Student: The target is the bacterial divalent-cation tolerance protein CutA: MAEPFVVFVTAGSAEEAERIARALVEDKLAACVNLLAPIQSIYRWEGKVEQSEEVLLVVKTTSEAFEKLRARVIELHGYECPEVVGWSIQRGHGRYLRWIDESVRPTE

The starting antibody Fv is: VH: QVQLVQSGAEVKKPGASVKVSCKASGYTFTGGRINWMRQAPGQGLEWMGWIKPANRTTTYADKFQGRVTFTLDTSISTAYMELSRLRSDDTAVYYCARPLGPRAPYIIAYWGQGTLVTVSS VL: DVVMTQSPLSLPVTLGQPASISCRSSQSLSLLGMSPKLHWYLQKPGQSPQLLIYLASKRFSGVPDRFSGSGSGTDFTLKISRVEAEDVGVYYCMQGYQFPFTFGQGTKLEIK

Modelled complex:
């Protein structure tokens, strides 16, 4: 069973977030994507503290799919340097984790 | 200060191509997509598409797909728009523009001065 | 494509009086509780468009506070509380919600 993995991606619009989420699921690079909006993002850019409204995508996938998932997000994303960060799922409901593994097919 | 300076006016014959340049200064060139718009004389504004400087990914409005190409020269912070197979109804002022900030790509904020392209026989 | 419809298309105004411009989109510009991707531009005679209001209601840097924007969903309004001579030009709304990005037809503001 592939290692279950959660990935955070942020997007600058609801349309972009939905387009990315659908592509990841359709391409079998993610089992599920949650869209949390609106979020407020505070960050430093070119010597200034800036603030933007974003959508947070919480992606359920596998460690094995991560690099293809990241490449696909980069392709679709409007940002020059998108946030694509991930963590292993240490513990979860076994049947749910098995469903993630069955749903993600990064080699196809 | 963010500045976008475009190349000068051009006169072209139908069937030719035109390449408009857009030189950026006063900001990080890879900090946002470059948008292209046009405005026919006495008419409204039309979005032609955009290019992401980091990886050169493009989106073209369907109307221009197949005739327009966006390119970049990052060493001189310059974007280019090339429109081929020109017709008389391509006569317009062409604008480049960039967004408000790196996480605000959908807010077109800073515009070049425009480049008049005249297509006539 | 999302169609942006402005009214009026011509707006003669007496100096010092208020002005109001309407913009309607063929689709909602709000989803998931996000701010509407609706922006207002002024194109003064002989100039490039300049951003006035973004995300329906936020003023761009340097824009006087006599300019305000409001609206949600499909209906948006730009207001000028007291028109000045420098406000003359064509006002455009634009949606940045989905490709292709589209503009309204423009509203030409003139001093009577």
């Amino acid at each position: 069973m592939a290692e279950p993995f959660v990935v955070f991606v942020t997007a600058g619009s609801a349309e972009e977030a939905e387009r990315i989420a659908r592509a990841l699921v359709e391409d079998k690079l993610a089992a599920c994507v949650n869209l949390l909006a609106p979020i407020q993002s505070i960050y430093r850019w070119e010597g200034k503290v800036e603030q933007s409204e974003e959508v947070l995508l919480v992606v359920k996938t596998t460690s094995e799919a991560f690099e293809k998932l990241r490449a696909r997000v980069i392709e679709l994303h409007g940002y020059e340097c998108p946030e694509v960060v991930g963590w292993s799922i240490q513990r979860g409901h076994g049947r749910y984790l098995r469903w993630i593994d069955e749903s993600v097919r990064p080699t196809e | 200060q963010v500045q976008l300076v475009q190349s000068g006016a051009e006169v072209k014959k139908p069937g030719a191509s035109v390449k408009v340049s857009c030189k950026a200064s006063g900001y990080t060139f890879t900090g946002g997509r470059i948008n292209w718009m046009r405005q026919a004389p006495g008419q409204g504004l039309e979005w032609m598409g955009w290019i992401k400087p980091a990886n050169r990914t493009t989106t073209y409005a369907d109307k221009f797909q197949g005739r327009v190409t966006f390119t970049l020269d990052t060493s001189i912070s310059t974007a280019y728009m090339e429109l081929s197979r020109l017709r008389s109804d391509d006569t317009a002022v062409y604008y480049c523009a960039r967004p408000l900030g790196p996480r605000a790509p959908y807010i077109i904020a800073y515009w070049g001065q425009g480049t008049l392209v005249t297509v006539s026989s | 494509d999302v169609v942006m419809t402005q009214s009026p298309l011509s707006l003669p105004v007496t100096l010092g009086q208020p002005a109001s411009i309407s913009c309607r989109s063929s689709q909602s510009l709000s989803l998931l509780g996000m701010s509407p991707k609706l922006h207002w531009y002024l194109q003064k005679p002989g100039q490039s468009p300049q951003l006035l209001i973004y995300l329906a209601s936020k003023r761009f840097s340097g824009v006087p506070d006599r300019f305000s924007g409001s609206g949600s969903g499909t209906d948006f309004t730009l207001k000028i509380s007291r028109v000045e001579a420098e406000d003359v030009g064509v006002y455009y709304c634009m949606q940045g919600y989905q490709f292709p990005f589209t503009f309204g037809q423009g509203t030409k503001l003139e001093i009577k």

How does it sit?

Tutor: The structures and effects described here are a model's predictions, plausible but not verified by measurement. Numbering is sequential along each chain. The heavy chain (HC) meets target Trp45, Glu46 and the His77 to Glu80 loop, also reaching Ser13 and Glu54. The light chain (LC) lies against target Ala14, Leu35 and the strand around Glu53.

Student: What does the substitution HC Arg33Gly do?

Tutor: The arginine hydrogen-bonds to the backbone of target His77 and Gly78. Glycine ranks higher and becomes the current lead. It only grazes target Glu80, but HC Trp50 and Lys52 settle against target Gly78, although Lys52 loses its bond to target Tyr79. Removing bulk probably lets these neighbours approach.

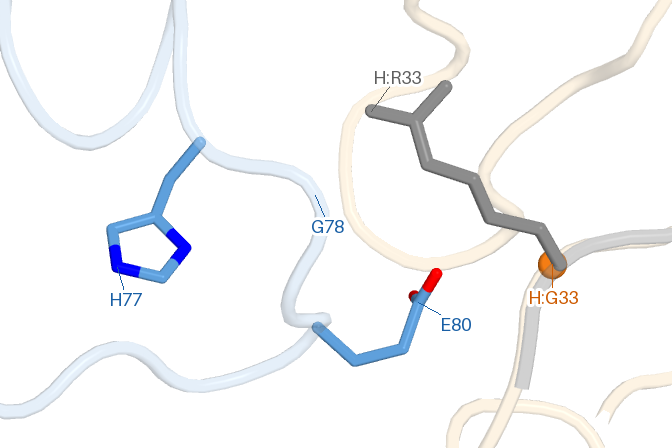
HC Arg33Gly, with the old side chain gray, the new residue orange, and target His77, Gly78 and Glu80 blue. In every panel, a dashed line is a polar contact in that particular model; the text counts only contacts that most of the models share.

Student: And LC Leu32Val?

Tutor: Leucine rests against target Ala14, Leu35 and Ala37. The change is predicted to destabilize the complex, so leucine stays. Valine keeps no lasting contact, apparently too short for this hydrophobic patch, and LC Met34 leaves target Glu54.

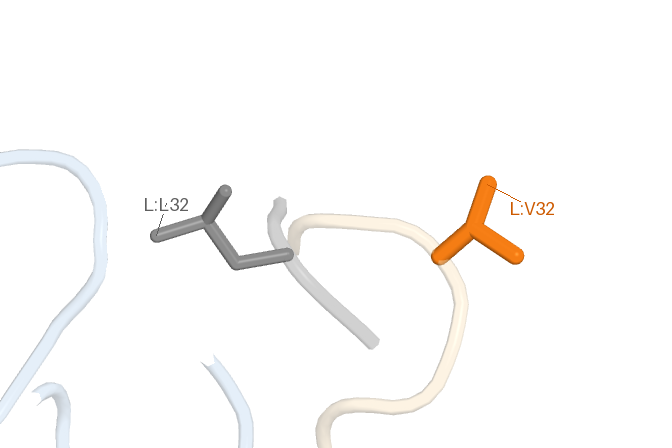
LC Leu32Val, with the old binder overlaid on the new pose.

Student: What about HC Gly32Lys?

Tutor: Glycine just brushes target Glu80. The variant ranks about level and is set aside. Lysine forms a salt bridge with target Glu46, but the cost of shedding water may cancel the benefit.

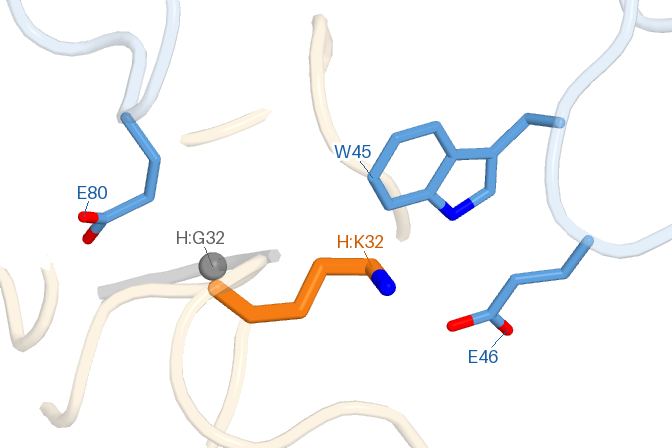
HC Gly32Lys near target Trp45, Glu46 and Glu80.

Student: How does HC Gly32Tyr + HC Thr57Ile fare?

Tutor: The old residues skim target Glu80 and Glu75, respectively. The pair is superior by the score and carries forward. Tyrosine lies against target Trp45 and Glu46, hydrogen-bonding to both, while isoleucine meets target Ile74 and Glu75. Both plausibly bury more surface, so neither gets sole credit.

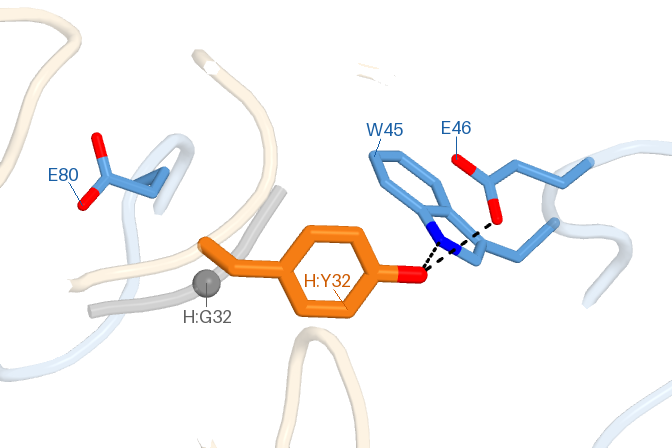
HC Gly32Tyr with target Trp45, Glu46 and Glu80.

Student: What happens with HC Arg103Val + LC Ser35Asn?

Tutor: Arginine leans on target Tyr43 and Tyr79 and salt-bridges Glu54; serine hydrogen-bonds to target Glu53 through backbone and side chain. This round ranks lower, leaving the current lead unchanged. Valine touches both tyrosines and target Ser52, and asparagine touches Glu53, keeping the backbone bond. The missing salt bridge or side-chain bond could be responsible, and HC Thr28 also loses a bond to target Glu46.

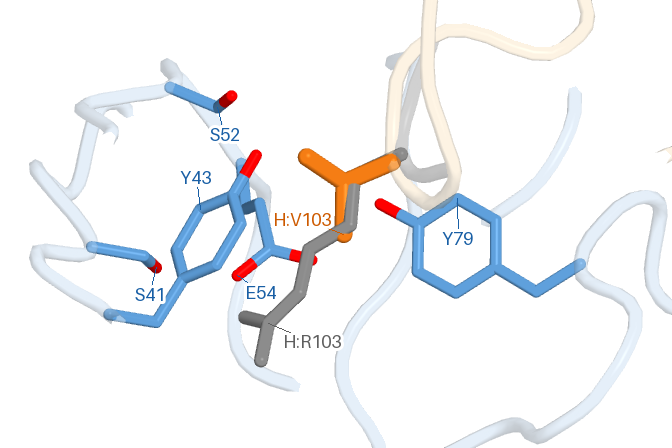
HC Arg103Val among target Tyr43, Ser52, Glu54 and Tyr79.

Student: And LC Tyr97His?

Tutor: Tyrosine sits against target Glu15. Histidine is predicted to stabilize the complex and is kept. It scarcely reaches Glu15, but LC Leu31 now meets target Ala14 and Glu18, and LC Met34 also reaches Ala14. The smaller ring may let that neighbouring loop settle.

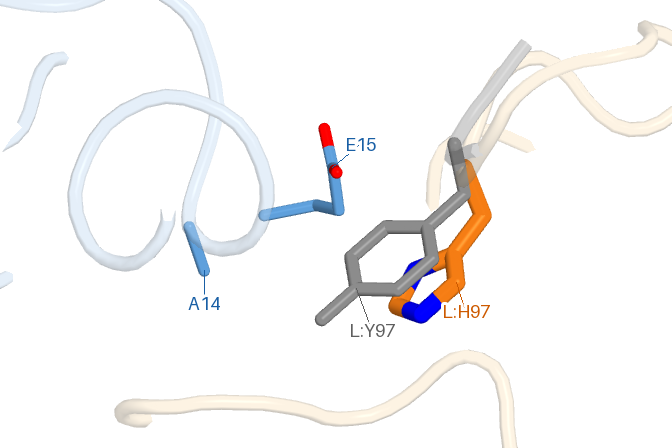
LC Tyr97His beside target Ala14 and Glu15.

Student: What does HC Gly33Ala change?

Tutor: Glycine has only glancing contact with target Glu80. The ranking hardly moves, and glycine stays. Alanine likewise grazes Glu80, while HC Tyr32 loses its packing against target Glu46. There seems to be room for a methyl group.

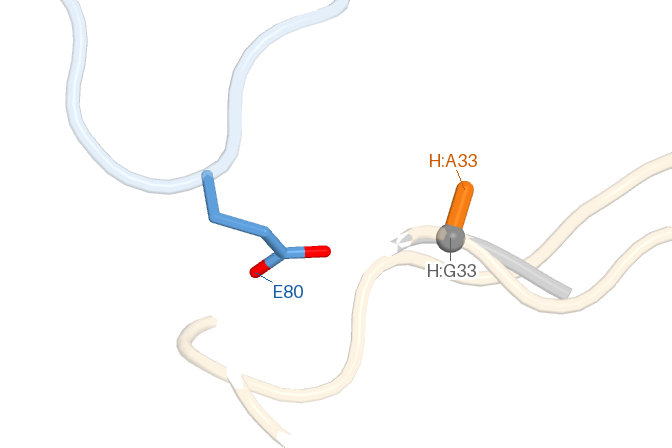
HC Gly33Ala near target Glu80.

Student: How about HC Tyr106Arg + LC Lys37Gln?

Tutor: Tyrosine covers target Gly12, Ser13 and Glu16, hydrogen-bonding to Glu16; lysine touches Ser13 and bonds to the Gly12 backbone. Together the substitutions rank higher, giving a new current lead. Both new residues touch Ser13, and arginine hydrogen-bonds to it and salt-bridges target Glu15, despite the like charge of target Arg19 nearby. That bridge may help, but neither substitution is assessed alone.

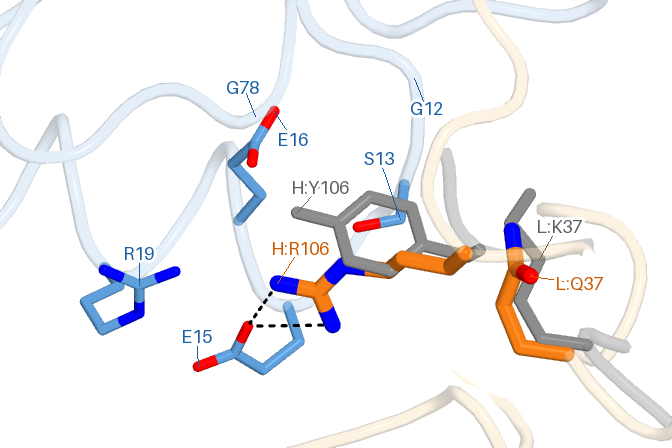
HC Tyr106Arg + LC Lys37Gln with target Gly12, Ser13, Glu15, Glu16 and Arg19.

Student: And HC Ala54Arg?

Tutor: Alanine contacts target Glu80 and bonds to it through its backbone. Arginine is neither superior nor inferior by the score and is dropped. It repeats those contacts without a salt bridge, suggesting the backbone matters most here. HC Pro53 gains contact with Glu80, while HC Thr28 loses its backbone bond to target Glu46.

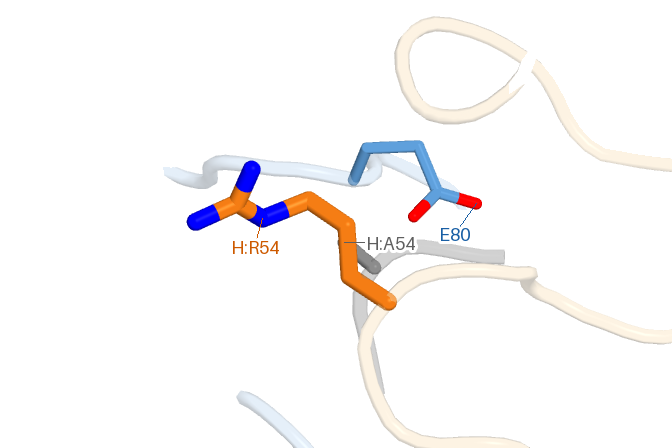
HC Ala54Arg beside target Glu80.

Student: What comes of HC Trp50Asn?

Tutor: Tryptophan rests on target Gly78. Predicted stability is about the same, and the current lead stands. Asparagine makes no persistent contact, and HC Arg106 loses its packing against target Ser13. The contacts don't explain why these losses are tolerated.

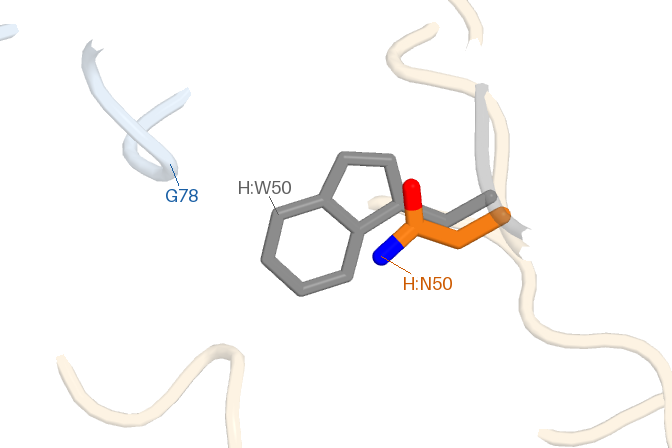
HC Trp50Asn near target Gly78.

Student: And the round with HC Tyr27Phe + HC Pro105Val?

Tutor: Tyrosine brushes target Glu46, and proline lies against target Gly78 and Tyr79. The pair roughly ties with the current lead and is not kept. The replacements preserve those contacts, which probably explains the tie, although LC Gln37 leaves target Ser13.

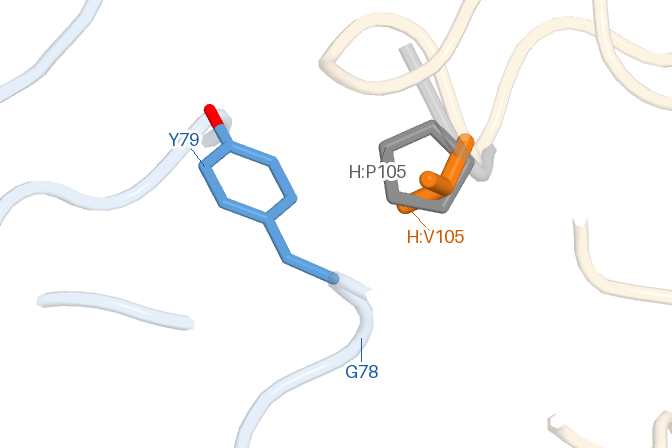
HC Pro105Val with target Gly78 and Tyr79.

Student: What about LC Ser35Thr?

Tutor: Serine holds target Glu53 through backbone and hydroxyl. The two rank alike, so serine remains. Threonine makes the same bonds, suggesting either hydroxyl serves, though HC Thr28 loses its backbone bond to target Glu46.

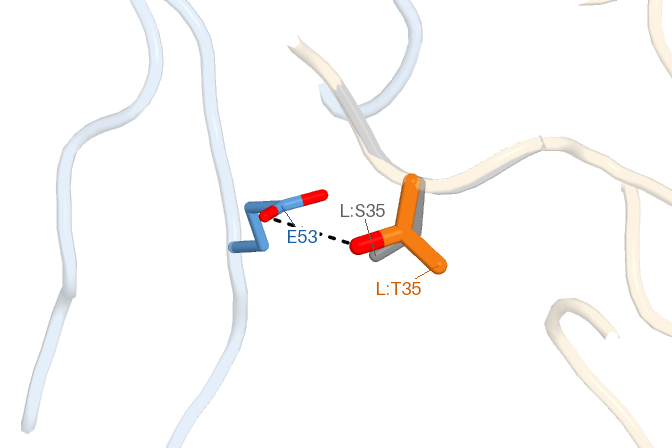
LC Ser35Thr beside target Glu53.

Student: How does LC Gln98His compare?

Tutor: Glutamine leans on target Glu15. The score is essentially unchanged, and glutamine stays. Histidine only skims Glu15, so that contact probably contributes little.

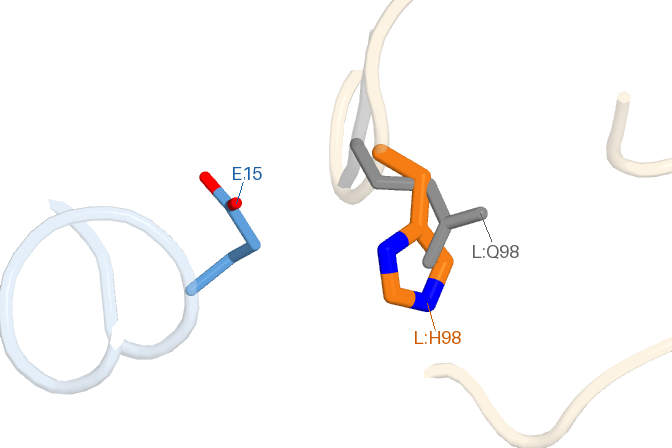
LC Gln98His near target Glu15.

Student: And LC Leu32Tyr?

Tutor: Leucine now touches target Ala14, Leu35 and Val55. Tyrosine ranks about equally and is not adopted. It retains Ala14 and Leu35 and hydrogen-bonds to target Glu18, which LC Leu31 no longer touches. Unlike valine, it seems long enough for the patch, with gains and losses balancing.

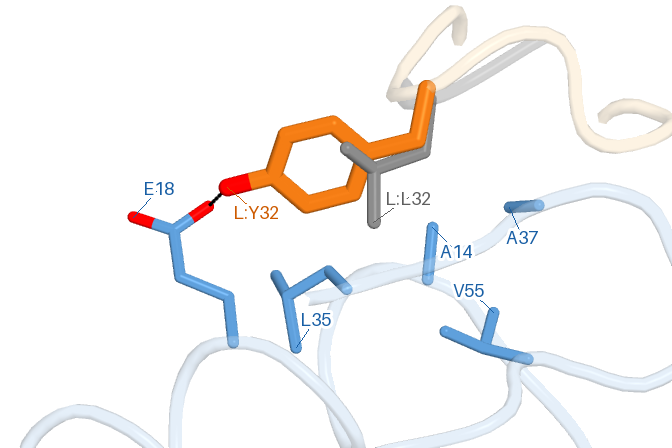
LC Leu32Tyr among target Ala14, Glu18, Leu35, Ala37 and Val55.

Student: Which design ranks highest overall?

Tutor: The one carrying HC Gly32Tyr + Arg33Gly + Thr57Ile + Tyr106Arg and LC Lys37Gln + Tyr97His. It ranks far higher than the start, and its interface is confidently predicted.

Its sequence is: VH: QVQLVQSGAEVKKPGASVKVSCKASGYTFTGYGINWMRQAPGQGLEWMGWIKPANRITTYADKFQGRVTFTLDTSISTAYMELSRLRSDDTAVYYCARPLGPRAPRIIAYWGQGTLVTVSS VL: DVVMTQSPLSLPVTLGQPASISCRSSQSLSLLGMSPQLHWYLQKPGQSPQLLIYLASKRFSGVPDRFSGSGSGTDFTLKISRVEAEDVGVYYCMQGHQFPFTFGQGTKLEIK

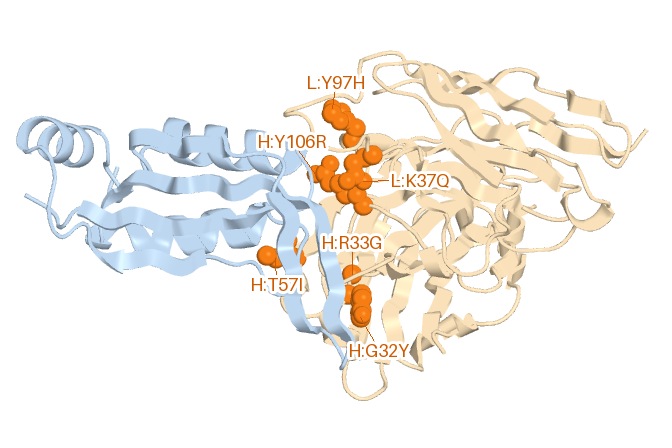
The final complex, with the target pale blue, the binder pale orange, and side chains differing from the start as orange spheres.

Student: What does this target want from a binder?

Tutor: The predictions favor a small residue at HC 33, histidine over tyrosine at LC 97, and enough hydrophobic reach at LC 32 to meet target Ala14 and Leu35, with LC Met34 packed alongside. As pairs, they favor HC Tyr32 with Ile57, and HC Arg106 with LC Gln37.

The target's glutamates take polar partners: HC Arg103 for Glu54, a hydroxyl at LC 35 for Glu53, and the HC 54 backbone for Glu80. The predictions argue against arginine at HC 33, valine at LC 32, and giving up HC Arg103 and LC Ser35 together. Simply adding positive charge near a glutamate, as at HC 32 or 54, brings no predicted gain.